User: The target is an anti-sigma factor antagonist from Micromonosporaceae: MAHFEARTSTTPGRIVVTLTGECDLAAQPELTGVLSAAVRAAPVVVVDVGGLRFLDSTGLHGLVTAHQEARASGRHLYAVNAAGPVATVLDITGIGNLLRPPADDPRLAG

The starting antibody Fv is: VH: QVQLVQSGAEVKKPGASVKVSCETSGYTSSIGRFSWVRQAPGHGLEWMGWINAIFGLINYAQKLQGRVTMTTDTSTSTAYMELRSLRSDDTAVYYCARQDIDGIDQAYWGQGTLVTVSS VL: DIQMTQSPSSVSASVGDRVTITCRASQGIGDRLAWFQHKPGKAPKLLIYAHDNLQSGVPSRFSGSGSGTDFTLTISSLQPEDFATYYCQQSYSWPYTFGQGTRLEIK

How does it sit?

Model: It covers a mostly helical patch. Numbering is sequential along each chain, and residues without VH or VL are the target's. VH Ile31 packs against Val89, Ile92 and Thr93, and VH Phe55 against Ser57, Leu60, His61, Thr93 and Ile95. VL covers the more polar Asp91, Asn97 and Arg100. All structures and outcomes here are computed, not measured.

User: The first mutant takes VH Arg33 to Gly, VH Gly103 to Ser and VL Trp94 to Phe. The arginine hydrogen-bonds to Asp91's backbone and touches Gly94, the glycine grazes Asp91 and Ile92, and the tryptophan covers Asn97 and Leu98. I can only afford improvements. Does it qualify?

Model: It qualifies; predicted binding rises, making this the template, the best design so far. VH Gly33 grazes Ile92, VH Ser103 has no steady contact, and VL Phe94 keeps Asn97. VH Trp50 gains Thr93, perhaps using room the arginine leaves, though no substitution is tested alone.

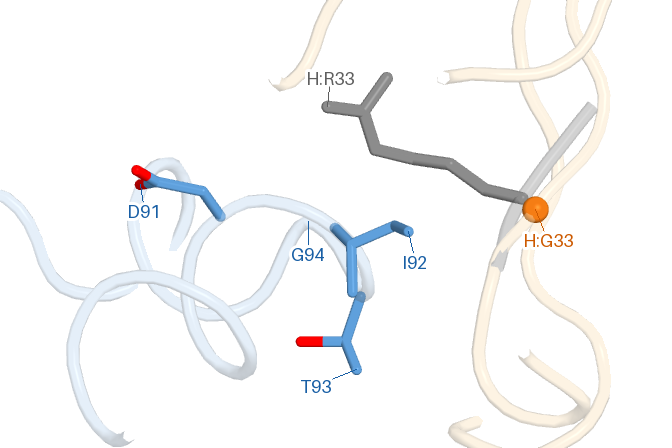
VH Arg33 to Gly near Asp91 and Gly94, with the old side chain gray, the new orange and target residues blue. These views use one predicted model apiece and draw its polar contacts as dashes; the text follows the consensus of the predictions, so the two can differ.

User: Tag this better, worse or tie: VH Ile31 to Met, VH Ile54 to Thr and VH Phe55 to Asn. The first rests on Val89, Ile92 and Thr93, the second brushes His61, and the ring covers Leu60, His61, Thr93 and Ile95.

Model: Far worse, by prediction, with no reliable placement. Polar asparagine probably cannot replace a ring on that largely hydrophobic surface, though the other substitutions may contribute.

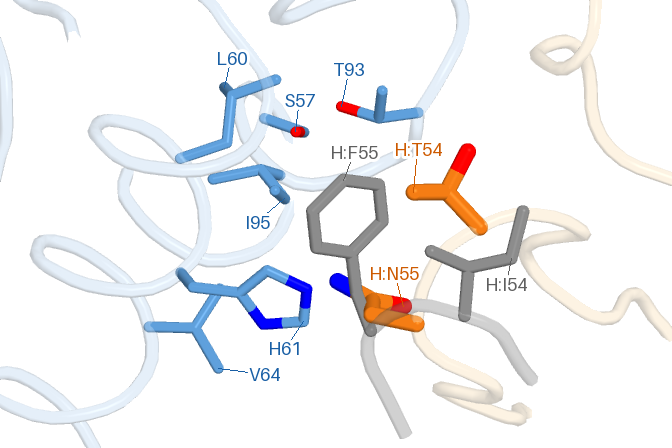
VH Phe55 to Asn and VH Ile54 to Thr near Leu60, His61 and Ile95, laid onto the template's pose.

User: Do VH Ile31 to Gly and VH Ile104 to Pro improve or spoil binding? The former sits on Val89, Ile92 and Thr93, the latter on Thr88 and Asp91.

Model: They are predicted to spoil it badly, leaving the pose uncertain. Glycine removes hydrophobic bulk and proline constrains the loop; either could undermine the fit.

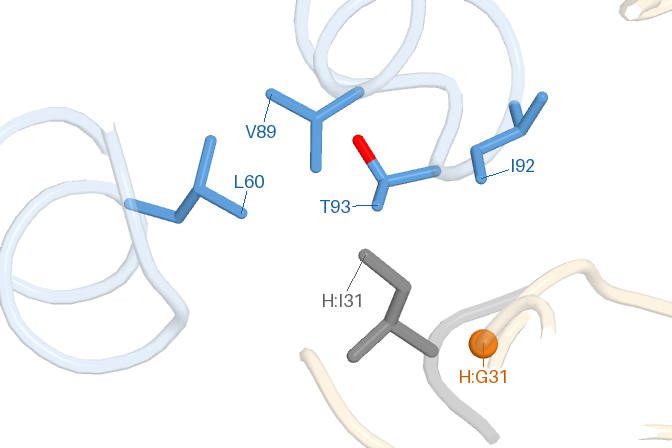
VH Ile31 to Gly near Val89, Ile92 and Thr93.

User: Next come VH Ser29 to Pro, VH Phe55 to Trp and VH Ile104 to Val. The serine skims Ile92, the ring lies across Leu60, His61, Thr93 and Ile95, and the isoleucine meets Thr88 and Asp91. Worth my budget?

Model: No; expected binding drops. VH Trp55 adds Ser57, VH Val104 trades Thr88 for Ile92, and VH Pro29 has no lasting contact. VL Arg32 now approaches Arg100, so repulsion may offset the extra packing.

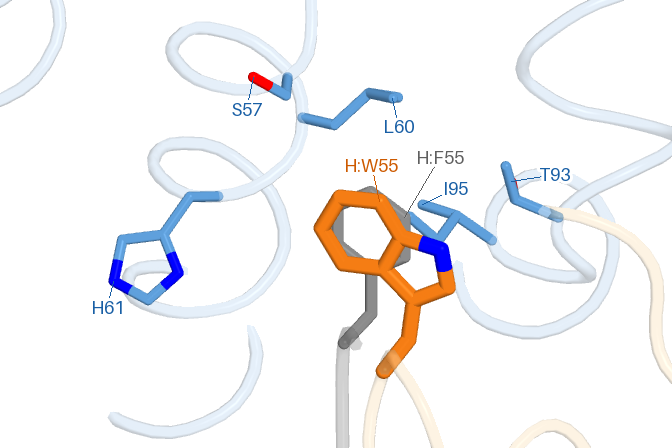
VH Phe55 to Trp near Ser57, Leu60, His61 and Ile95.

User: Better, worse or tie for VH Phe55 to Ala, VH Leu57 to Arg and VL Tyr96 to Pro? The phenylalanine covers the Leu60 patch, the leucine touches Ile95, and the tyrosine hydrogen-bonds to Asn97.

Model: Worse, as modelled. The antibody docks differently: VH Ala55 makes a backbone hydrogen bond with Asn97, VH Arg57 forms a salt bridge with Asp91, and VL Pro96 meets Ile92. These apparently cannot replace the original aromatic contacts.

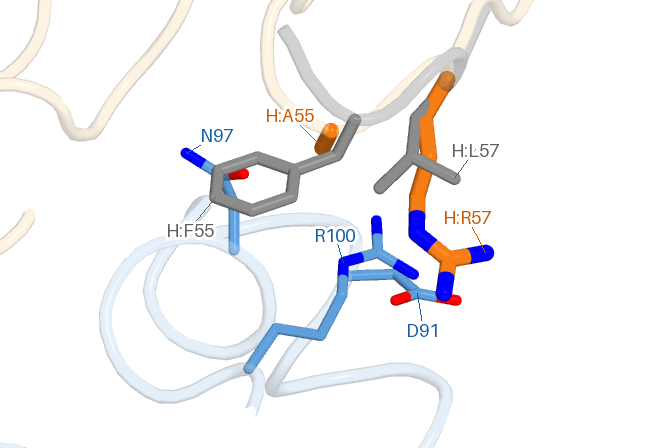
VH Phe55 to Ala and VH Leu57 to Arg near Asp91 and Asn97, with the old binder laid onto the new pose.

User: Do VH Gly32 to Phe and VL Ser91 to Thr help or hurt? The old residues only graze Ile92 and Asn97, respectively.

Model: They are expected to hurt. VH Phe32 packs against Ile92, while VL Thr91 still grazes Asn97. The contacts don't explain the loss; perhaps the loop needs glycine's flexibility.

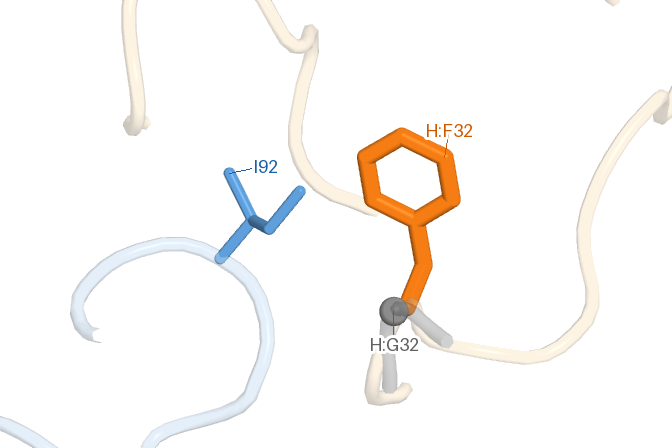
VH Gly32 to Phe beside Ile92.

User: Consider VH Gly32 to Lys, VL Tyr92 to Arg and VL Phe94 to Trp. The glycine brushes Ile92, the tyrosine lies on Arg100 with backbone hydrogen bonds to it and Asn97, and the phenylalanine touches Asn97. Does this qualify?

Model: It doesn't; computed binding falls. VH Lys32 packs on Ile92 and VL Trp94 adds a backbone bond to Asn97. VL Arg92 holds only Arg100, placing like charges together, a plausible cost.

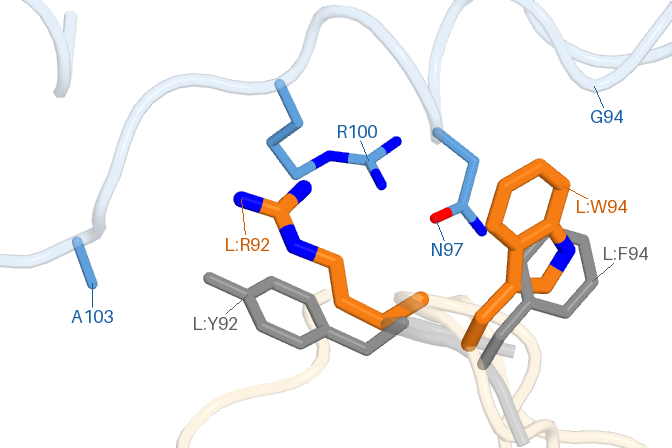
VL Tyr92 to Arg and VL Phe94 to Trp near Asn97 and Arg100.

User: Tag VH Gly33 to Leu, VL Ser91 to Thr and VL Tyr92 to Lys. The glycine skims Ile92, the serine skims Asn97, and the tyrosine holds Asn97 and Arg100.

Model: The prediction is worse, with a shifted pose. VH Leu33 takes Ile92 and Thr93, which VH Ile31 loses, suggesting crowding. VL Thr91 and VL Lys92 merely brush Asp91 and Arg100, respectively.

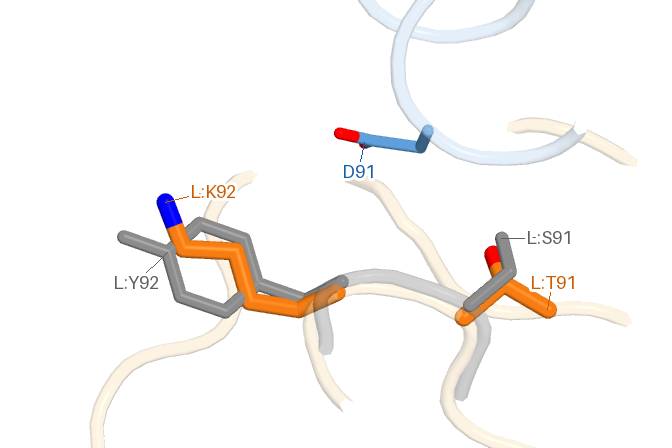
VL Tyr92 to Lys and VL Ser91 to Thr near Asp91, with the old binder laid onto the new pose.

User: Do VH Trp50 to Lys, VH Ile54 to Ser and VL Tyr92 to Gln improve or spoil things? The tryptophan covers Thr93 and Gly94, the isoleucine grazes His61, and the tyrosine holds Asn97 and Arg100.

Model: They sharply spoil predicted binding, and no dependable pose emerges. Flexible polar side chains probably substitute poorly for the flat rings.

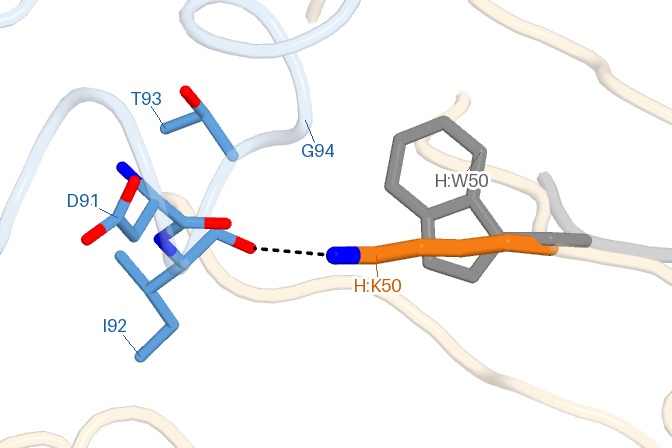
VH Trp50 to Lys near Thr93 and Gly94.

User: Do VL Arg32 to Lys and VL Phe94 to Ser earn a place in my budget? In the template, the arginine has no steady contact and the phenylalanine touches Asn97.

Model: They do; modelled binding goes up, and this becomes the template. VL Lys32 forms a salt bridge with Asp91, while VL Ser94 lets go of Asn97. The charge pairing may explain the gain, but the two are not separated.

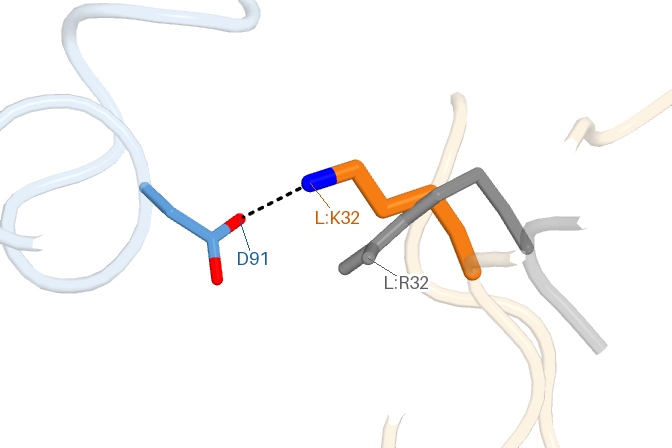
VL Arg32 to Lys beside Asp91.

User: Which tag fits VH Ile54 to Ala, VH Gln99 to Pro and VH Ile101 to Asn? The first now has a backbone hydrogen bond to His61, the second brushes Ile92, and the third brushes Thr88 and Ile92.

Model: Better, by prediction, so all three enter the template. Their contacts are unchanged, but VH Ile104 gains packing against Asp91. Proline may steady that loop, though this is conjecture.

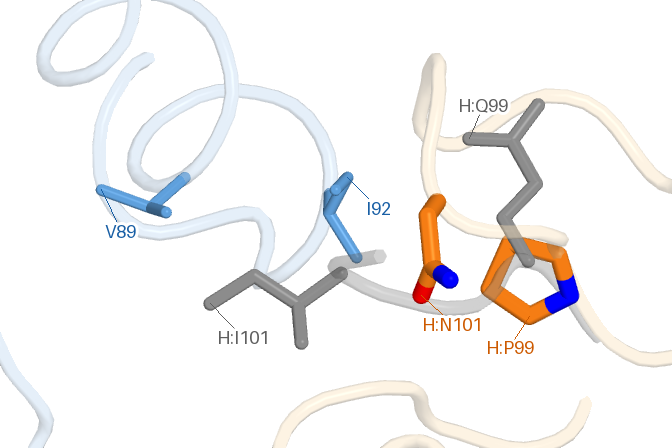
VH Ile101 to Asn and VH Gln99 to Pro near Val89 and Ile92.

User: Do VH Ile104 to His and VL Tyr92 to Lys help or harm? The isoleucine packs on Asp91 and Ile92, its backbone bonding to Asp91. The tyrosine packs and bonds likewise with Arg100.

Model: They are expected to do considerable harm. VH His104 retains only packing on Asp91. VL Lys92 keeps its contacts but brings positive charge beside Arg100. Lost grip and repulsion could both matter.

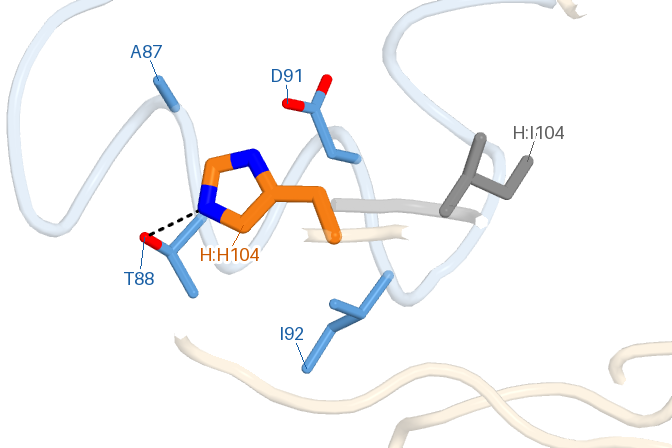
VH Ile104 to His near Asp91 and Ile92, with the old binder laid onto the new pose.

User: Take VH Ile31 to Leu, VL Ser91 to Tyr and VL Tyr96 to Trp. The isoleucine covers Val89, Ile92 and Thr93, while the serine's backbone and the tyrosine hydrogen-bond to Asn97. Does this qualify?

Model: No; predicted binding falls steeply. VH Leu31 touches Ser57 and Thr93, abandoning Val89 and Ile92. VL Tyr91 packs on Asp91 and VL Trp96 on Asn97, without the old hydrogen bonds. Shape and polar pairing seem to matter more than bulk.

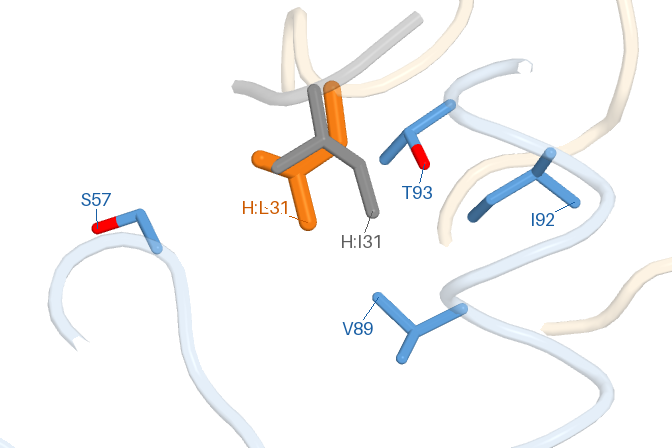
VH Ile31 to Leu near Ser57, Val89, Ile92 and Thr93.

User: Tag VH Gly32 to Glu, VH Asp102 to Gln and VH Ser103 to Gly. All graze Ile92, the latter two also Asp91, and the aspartate Thr88.

Model: Much worse, as computed, with no trustworthy pose. Such light contacts don't explain it, though altered loop shape might.

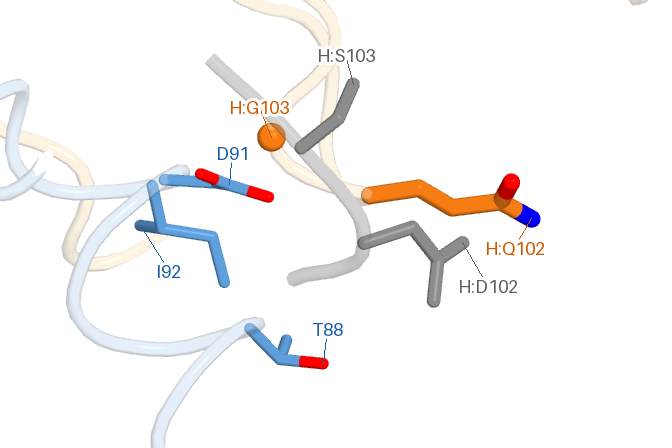
VH Asp102 to Gln and VH Ser103 to Gly near Thr88, Asp91 and Ile92.

User: Do VH Leu57 to Phe, VL Tyr92 to Phe and VL Tyr96 to Phe improve or spoil binding? The leucine skims Thr93, Gly94, Ile95 and Leu98; the tyrosines hold Arg100 and hydrogen-bond to Asn97, respectively.

Model: They are predicted to spoil it severely, and the placement is unresolved. Losing the VL Tyr96 hydroxyl plausibly breaks its bond to Asn97, though the other substitutions may share responsibility.

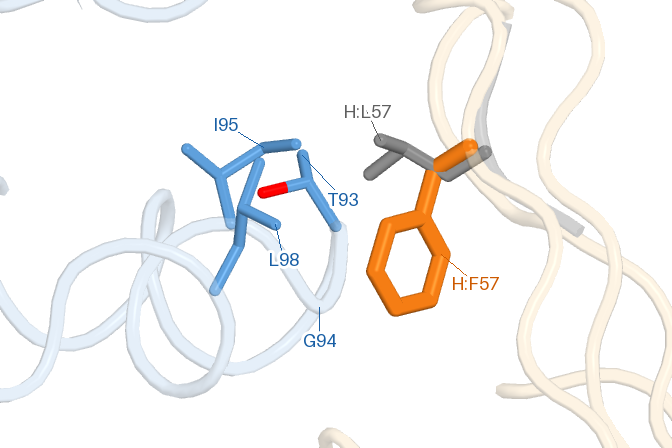
VH Leu57 to Phe near Thr93, Gly94, Ile95 and Leu98.

User: Which design comes out best?

Model: The template carrying VH Gly33, VH Ala54, VH Pro99, VH Asn101, VH Ser103, VL Lys32 and VL Ser94. It is predicted to bind far better than the start, with a confidently modelled interface: VH: QVQLVQSGAEVKKPGASVKVSCETSGYTSSIGGFSWVRQAPGHGLEWMGWINAAFGLINYAQKLQGRVTMTTDTSTSTAYMELRSLRSDDTAVYYCARPDNDSIDQAYWGQGTLVTVSS VL: DIQMTQSPSSVSASVGDRVTITCRASQGIGDKLAWFQHKPGKAPKLLIYAHDNLQSGVPSRFSGSGSGTDFTLTISSLQPEDFATYYCQQSYSSPYTFGQGTRLEIK

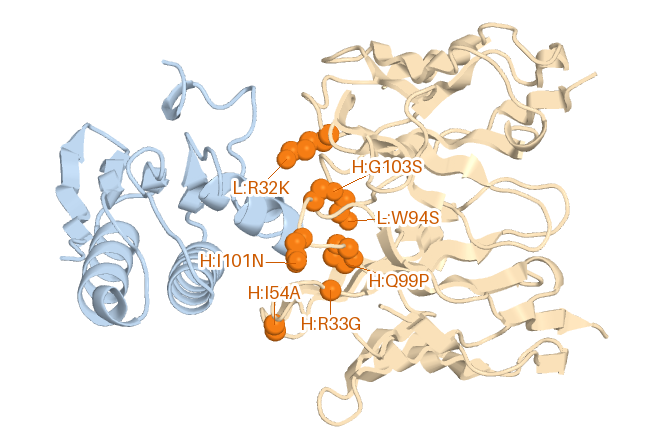
The final complex, with the target pale blue, the binder pale orange and side chains that differ from the start as orange spheres.

User: What does this target want from a binder?

Model: The predictions favor hydrophobic cover for its helices: VH Ile31 on Val89 and Ile92, VH Phe55 on Leu60, His61 and Ile95, VH Trp50 over Thr93 and Gly94, and VH Ile104 against Asp91 and Ile92. Polar partners complete the fit: VL Lys32 for Asp91, VL Tyr96 and the VL Ser91 backbone for Asn97, VH Asn52 for Thr93's backbone, and uncharged, aromatic VL Tyr92 along Arg100.

They disfavor bulk at VH positions 32 and 33, positive charge beside Arg100, and reshaping the hydrophobic anchors or losing the hydrogen bonds to Asn97. Since every mutant combines substitutions, each single-position preference remains an inference.